The surface we are looking at belongs to an acylphosphatase: two helices, a loop and a neighbouring strand, offering a mixture of oily and polar side chains. A nanobody covers this patch with its three CDR loops and part of its framework.

Here is the target: MREMAAIVRGRVQGVWFRGWTRETARAIGATGWVRNLPDGTVEILAHGTDAQLDQLEAALWQGPPLARVTAIESRRADTDAPLPDFSVRR

And here is the starting nanobody: DVQLVESGGGLVQAGGSLRLSCAASGFTFSDYFMYWGRQAPGKGREWVSGISQDGDRAAYASSVKGRFTISRDNAKNTLYLQMNNLKPEDTALYYCVKINLKPGQIPPPGDNLLYWGQGTQVTVSS

Predicted starting complex, target first:
Amino acid sequence: MREMAAIVRGRVQGVWFRGWTRETARAIGATGWVRNLPDGTVEILAHGTDAQLDQLEAALWQGPPLARVTAIESRRADTDAPLPDFSVRR
Amino acid sequence: DVQLVESGGGLVQAGGSLRLSCAASGFTFSDYFMYWGRQAPGKGREWVSGISQDGDRAAYASSVKGRFTISRDNAKNTLYLQMNNLKPEDTALYYCVKINLKPGQIPPPGDNLLYWGQGTQVTVSS
Repeated sequence: MREMAAIVRGRVQGVWFRGWTRETARAIGATGWVRNLPDGTVEILAHGTDAQLDQLEAALWQGPPLARVTAIESRRADTDAPLPDFSVRR
Repeated sequence: DVQLVESGGGLVQAGGSLRLSCAASGFTFSDYFMYWGRQAPGKGREWVSGISQDGDRAAYASSVKGRFTISRDNAKNTLYLQMNNLKPEDTALYYCVKINLKPGQIPPPGDNLLYWGQGTQVTVSS
């Protein structure tokens, strides 16, 4: 299992990004969480196979229709303790 | 069937420029968000840039922002990546990628969302 940590920049808050991310991740089969940060970005932590995380990150670049993603910073590492579901956090 | 054929890679000195092209067929090109991804030797794959259906929105990985420009020509079914000020760390196999996801869609569970080309090699010497 792999862990992806990502920061999504752009017009990404107030556009249903977090809810859309949760539903999209669940459909792909990735687990983890998504939250807004005070600087206007969205932070994601996701667990899955590399194939699942590739799909999720590509979807994040597109975003929901009102979002305007301009950048994503991401990194991946191995994990042996994947989270059991995908949630929205504070 | 979806075909994505990349070209324009090669050997270039640091500070140089290359322009990659991706010829797309087998689908209505203008209906889809398109991407460039890359994989450096011995490393995992990373997303480089993405562009909306009509080309009016583009996004970049922080490592390439300001140096790379994604564009598309929907009349020619072609995706482009202009790469300027190349660095040795940009050395990678570069892939054209289509996502099978409409705007705002929640994908069906278990679907394969990504179609990858074969890639074009970019090698940046110091």

Residues are numbered sequentially along each chain, not by an antibody scheme. Everything we say about binding comes from scoring predicted structures, with nothing measured. Each trial mutates the nanobody and is compared with the template, our best design so far.

## Trial 1: L114H

We begin in CDR3, where Leu114 rests against the target's Asp54 and Gln55. With histidine there, predicted binding is far weaker, and we discard the mutation. The model cannot place the nanobody reliably, so we have no new contacts to read. Possibly a polar ring fits this helix surface less well than leucine does.

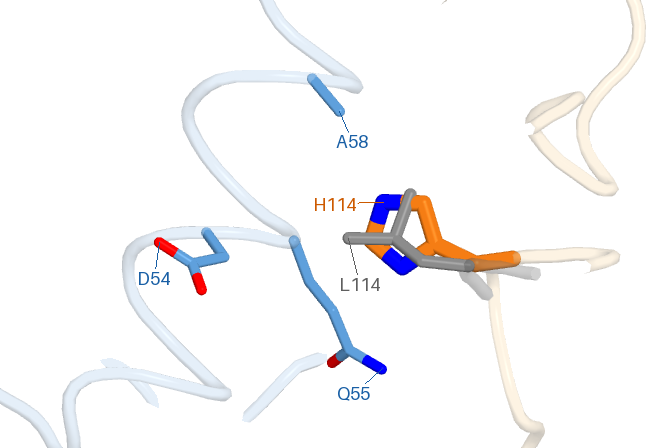
L114H beside the target's Asp54, Gln55 and Ala58, with the old side chain gray, the new one orange and target residues blue. Here and below, any dashes link polar atoms that lie close in one sampled model; a bond that most other predictions lack is treated as absent in the text.

## Trial 2: L113K

Next door, Leu113 lies against the target's Ile28 and Gln55, and its backbone hydrogen-bonds to Gln55. Lysine is expected to hurt badly, so leucine stays. The new residue only grazes Gln55, and other contacts with the target's Trp61 and Gln62 disappear. A charged side chain is probably a poor partner for oily Ile28.

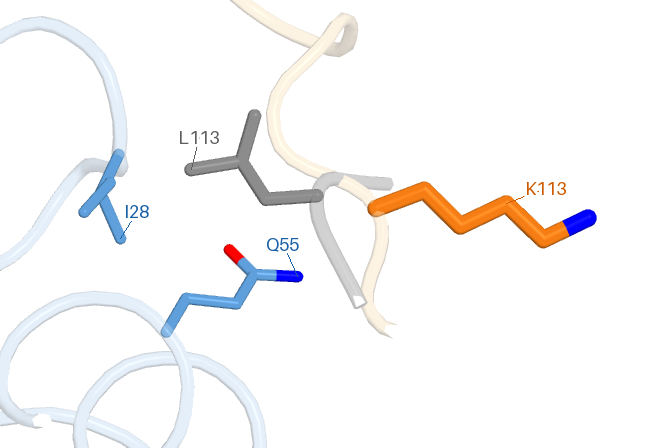
L113K with the target's Ile28 and Gln55.

## Trial 3: F33L

Over in CDR1, Phe33 sits against the target's Trp61 and Gln62. The leucine variant is far inferior by the score and is dropped. Yet leucine reaches both partners, so the contacts alone don't explain the loss. A flat aromatic ring may simply fit here more closely.

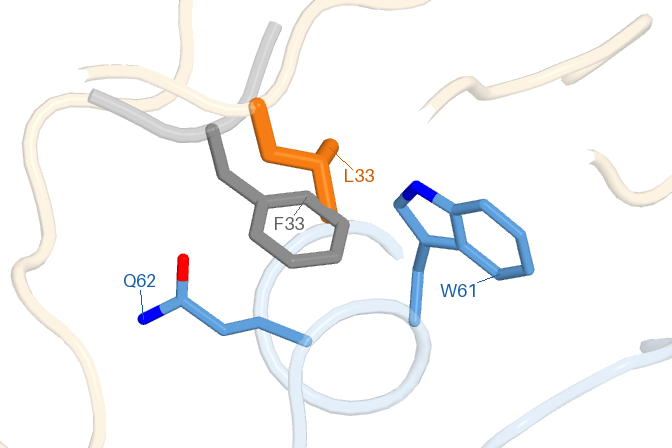
F33L with the target's Trp61 and Gln62.

## Trial 4: F33L + I106F

Now the same mutation is paired with one at Ile106, which touches the target's Trp20 and Glu23. Predicted binding is again much weaker, and the template stands. Phe106 keeps both partners, but Leu33 loses Trp61, and the nanobody's Trp47 gives up much of its hold on the helix. Since F33L does so poorly alone, we learn little about I106F.

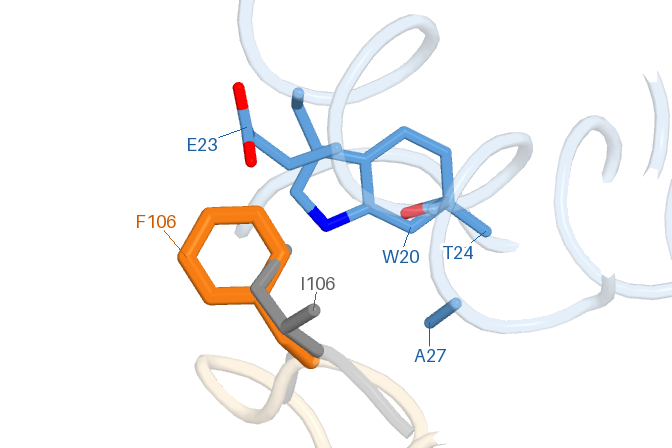
I106F with the target's Trp20, Glu23, Thr24 and Ala27.

## Trial 5: F33I

What about isoleucine in place of Phe33, against the target's Trp61 and Gln62? It is expected to hurt severely, and we set it aside. No trustworthy arrangement of the complex emerges. Being hydrophobic, it seems, is not enough at this position.

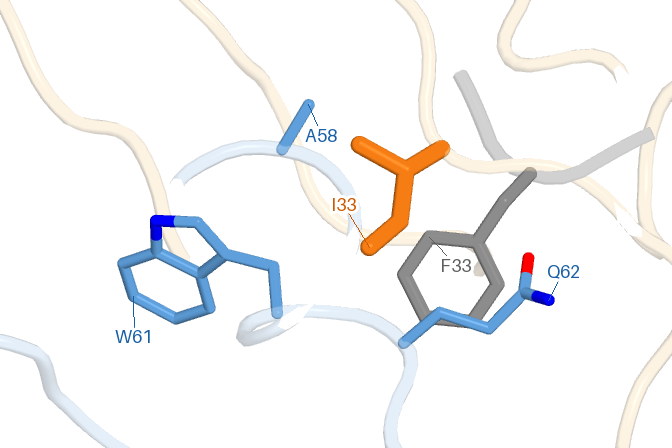
F33I with the target's Ala58, Trp61 and Gln62.

## Trial 6: I99L

Ile99, in CDR3, covers the target's Ala58 and Ala59. Moving its branch point to make leucine leaves predicted binding essentially unchanged, so the template keeps isoleucine. Leu99 holds on to Ala58 and swaps Ala59 for Gln62, apparently an even trade.

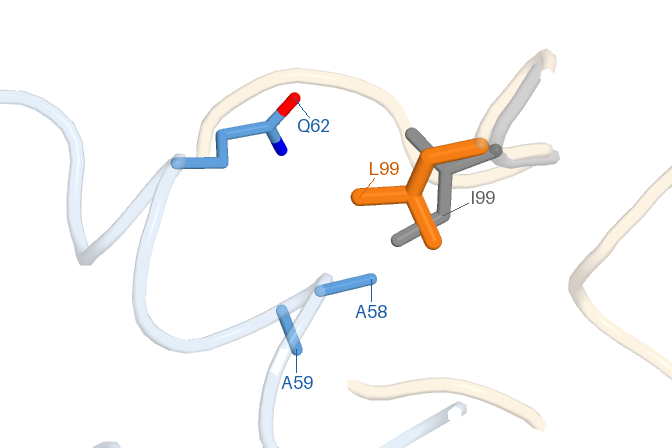
I99L with the target's Ala58, Ala59 and Gln62.

## Trial 7: G50Y

Gly50, in CDR2, has no side chain and hardly reaches the target's Trp61. Tyrosine is superior by the score, and this design becomes the template. Tyr50 lies against Trp61 and hydrogen-bonds to the target backbone at Trp61 and Val69. The nanobody's Gly110 also gains a backbone hydrogen bond with the target's Ala27, while Phe33 loses Trp61. The gain plausibly comes from filling spare room with a ring that can also hydrogen-bond.

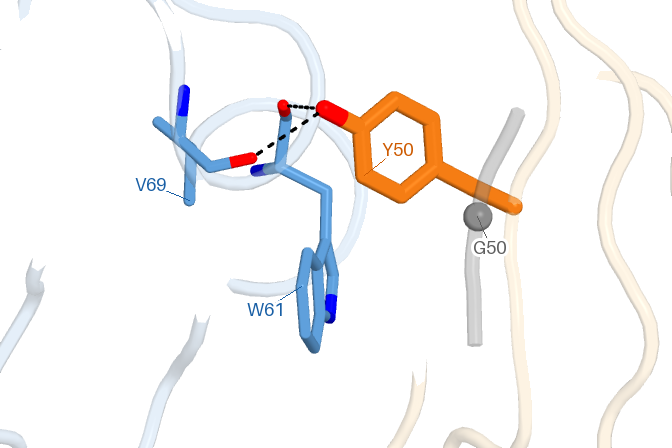
G50Y with the target's Trp61 and Val69.

## Trial 8: L101T

Back in CDR3, Leu101 touches the target's Ala59 and bonds through its backbone to Gln62. Threonine makes predicted binding much weaker and is not kept. The bond to Gln62 survives, but the Ala59 contact goes, as does Gly110's new bond. Threonine is probably too short and polar to do leucine's packing.

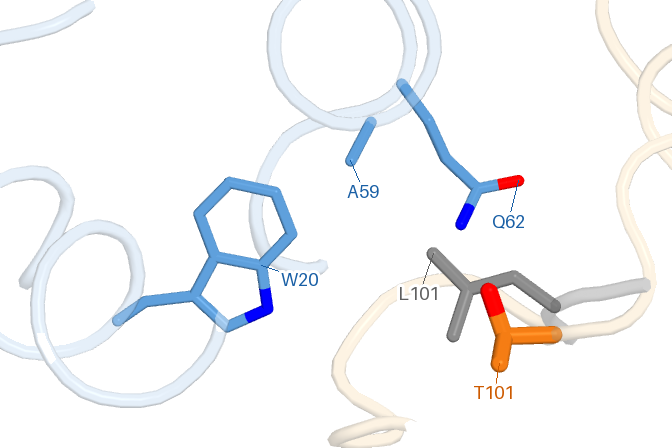
L101T with the target's Trp20, Ala59 and Gln62.

## Trial 9: F33I

With Tyr50 present, Phe33 touches only the target's Gln62, and isoleucine is tried in this setting. The result is inferior by the score, so phenylalanine remains. Ile33 still reaches Gln62. The penalty is milder than before, perhaps because Tyr50 now shares the job of covering Trp61.

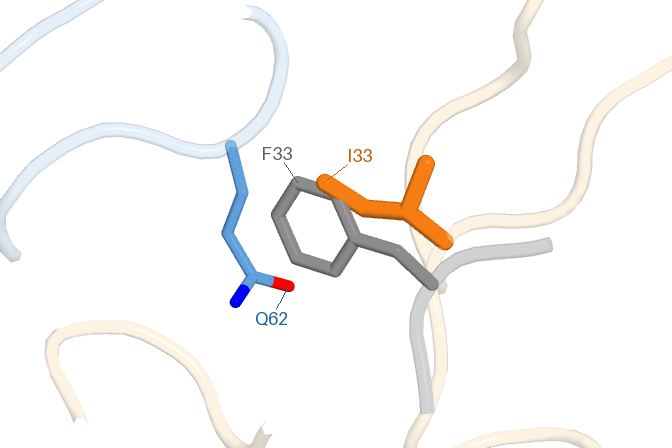
F33I with the target's Gln62.

## Trial 10: R57K

Arg57, in CDR2, leans on the target's Arg68, bringing two positive charges close together. Lysine is expected neither to help nor to hurt, and the template is unchanged. Lys57 still touches Arg68, without the close approach of charges. Either that repulsion costs little, or another positive residue does little to relieve it.

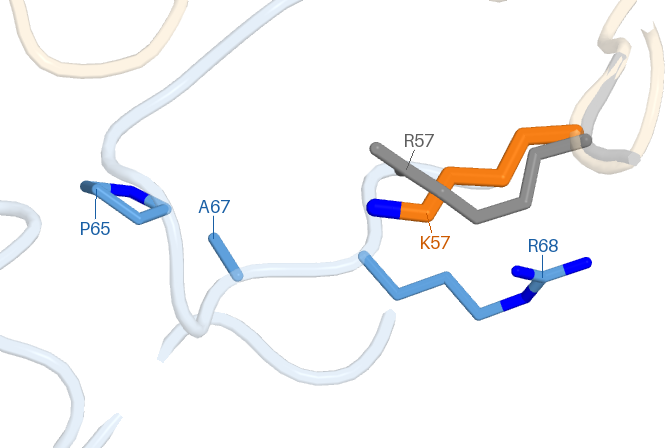
R57K with the target's Pro65, Ala67 and Arg68.

## Trial 11: F33Y + A59L

Here Phe33 touches the target's Gln62, while the nanobody's own Ala59, in CDR2, touches the target's Trp61 and Thr70. The double mutant is level with the template by the score and goes no further. Tyr33 keeps Gln62 and Leu59 adds the target's Val69, but Tyr50 loses its bond to Val69 and Tyr35 loses Trp61. Gains and losses may cancel.

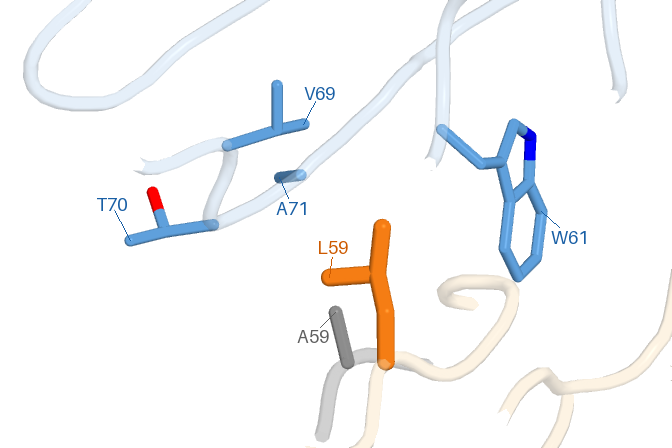
A59L with the target's Trp61, Val69, Thr70 and Ala71.

## Trial 12: Y35L

Tyr35, in CDR1, lies against the target's Ala58 and Trp61 and hydrogen-bonds to the Ala58 backbone. With leucine, predicted binding is stronger, giving us a new template with Leu35 and Tyr50. Leu35 touches only Ala58, while Leu101 gains packing with the target's Trp20 and Gln62. So a hydrogen bond can be expendable. Perhaps two tyrosines crowd Trp61, and trimming one lets the nanobody settle.

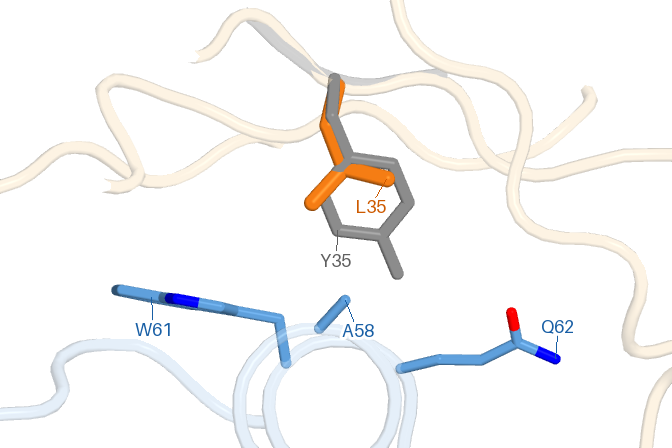
Y35L with the target's Ala58, Trp61 and Gln62.

## Trial 13: Y50G + I99L

Tyr50 now touches the target's Trp61 and bonds to the Val69 backbone, while Ile99 covers the target's Ala58 and Ala59. Together, these mutations are expected to help, and both enter the template. Gly50 scarcely meets Trp61, but Phe33 and Leu35 both regain it. Leu99 touches Ala58 and Gln62, and the nanobody's Gln53 gains a hydrogen bond to Gln62. We cannot divide the credit: I99L was neutral earlier, but in different surroundings. Removing the tyrosine may let CDR1 close in on Trp61.

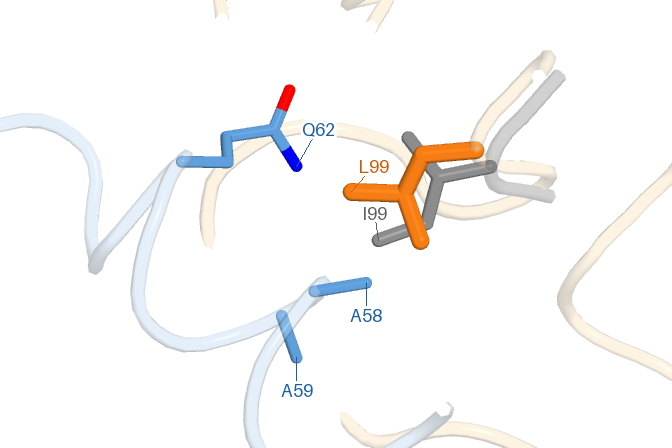
I99L with the target's Ala58, Ala59 and Gln62.

## Trial 14: G50I + D111H

Both residues make only glancing contact, Gly50 with the target's Trp61 and Asp111, in CDR3, with the target's Gln55. Predicted binding is weaker for the pair, and neither is kept. Ile50 reaches Trp61, His111 stays marginal, and the nanobody's Asp56 gains a salt bridge with the target's Arg68. However, Leu35 loses both partners and Trp47 loses its hydrogen bond. Crowding by Ile50 is a reasonable guess, though His111 may contribute.

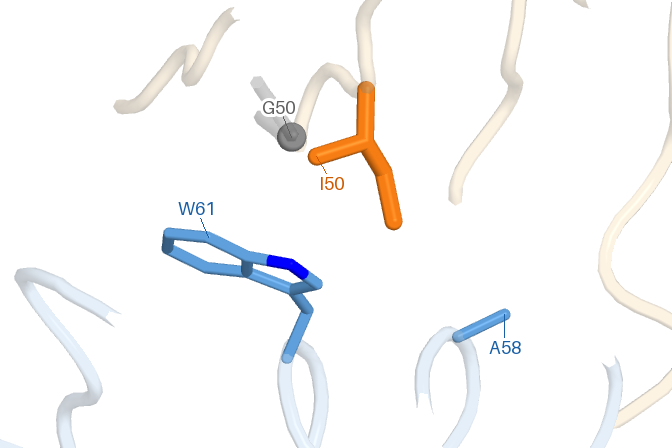
G50I with the target's Ala58 and Trp61.

## Trial 15: F33Y

Phe33, again touching the target's Trp61 and Gln62, now gains a hydroxyl. By the score, there is little to choose between the two, so the template holds. Tyr33 keeps both contacts and adds a hydrogen bond to the Trp61 backbone. The ring appears to be what matters, and the bond may only repay the cost of taking the hydroxyl out of water.

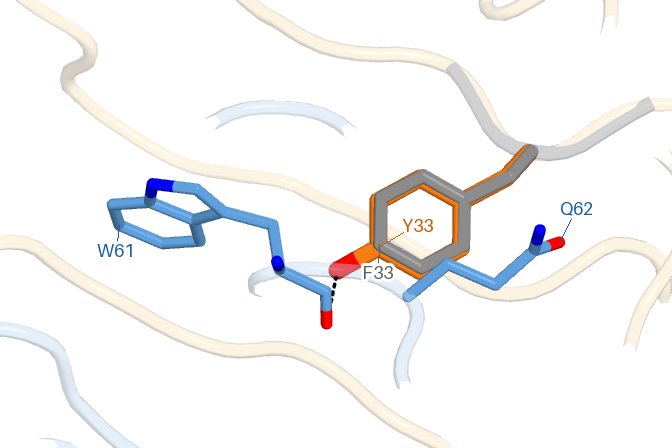
F33Y with the target's Trp61 and Gln62.

## Trial 16: F33I + L99I

Phe33 meets the target's Trp61 and Gln62, and Leu99 meets its Ala58 and Gln62. Putting isoleucine at both is expected to hurt greatly, and the pair is rejected. Ile33 loses Trp61, Ile99 shifts from Gln62 back to Ala59, and Gln53's hydrogen bond vanishes. Given its history, F33I is the likelier cause, but this trial does not separate them.

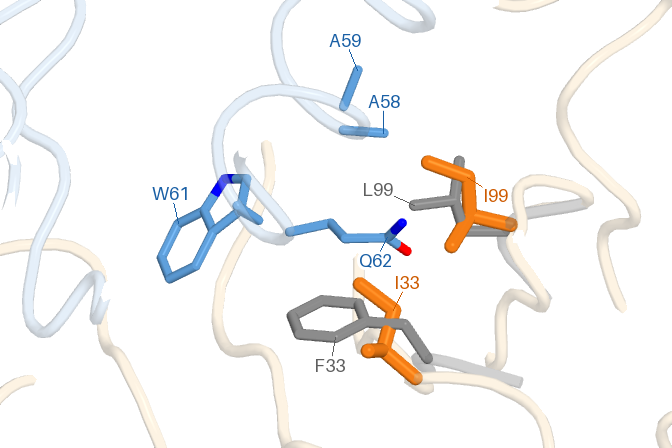
L99I and F33I with the target's Ala58, Ala59, Trp61 and Gln62.

## The design we end with

The best design comes from trial 13 and differs from the start only by Y35L + I99L. Its predicted binding is far stronger, and its interface is modelled with confidence.

Its sequence is: DVQLVESGGGLVQAGGSLRLSCAASGFTFSDYFMLWGRQAPGKGREWVSGISQDGDRAAYASSVKGRFTISRDNAKNTLYLQMNNLKPEDTALYYCVKLNLKPGQIPPPGDNLLYWGQGTQVTVSS

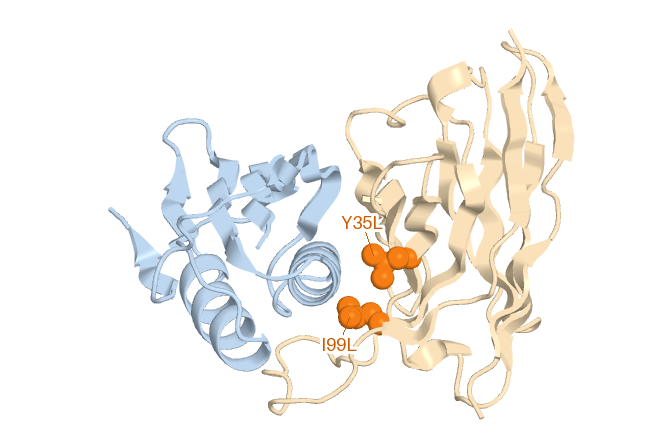
The final complex, with the target pale blue, the nanobody pale orange and the side chains that differ from the start as orange spheres.

So what does this target want? The predictions favor hydrophobic packing around its Ala58, Trp61 and Gln62: an aromatic ring at nanobody position 33, leucine at 35 and leucine or isoleucine at 99, with leucine in the best combination. Position 50 depends on its neighbours. Tyrosine is favored alongside Tyr35, whereas the best design has glycine alongside Leu35 and Leu99.

In CDR3, the predictions favor keeping leucines at 101, 113 and 114, against the target's Ala59, Ile28 and Gln55, and Asp54. The nanobody's Trp47, Tyr60 and Pro107 also contribute contacts, though they are never mutated here.

The predictions argue against leucine or isoleucine at 33, against polar or charged replacements for those CDR3 leucines and, more tentatively, against crowding the target's Trp61. Throughout, a snug fit seems to count for more than an extra hydrogen bond.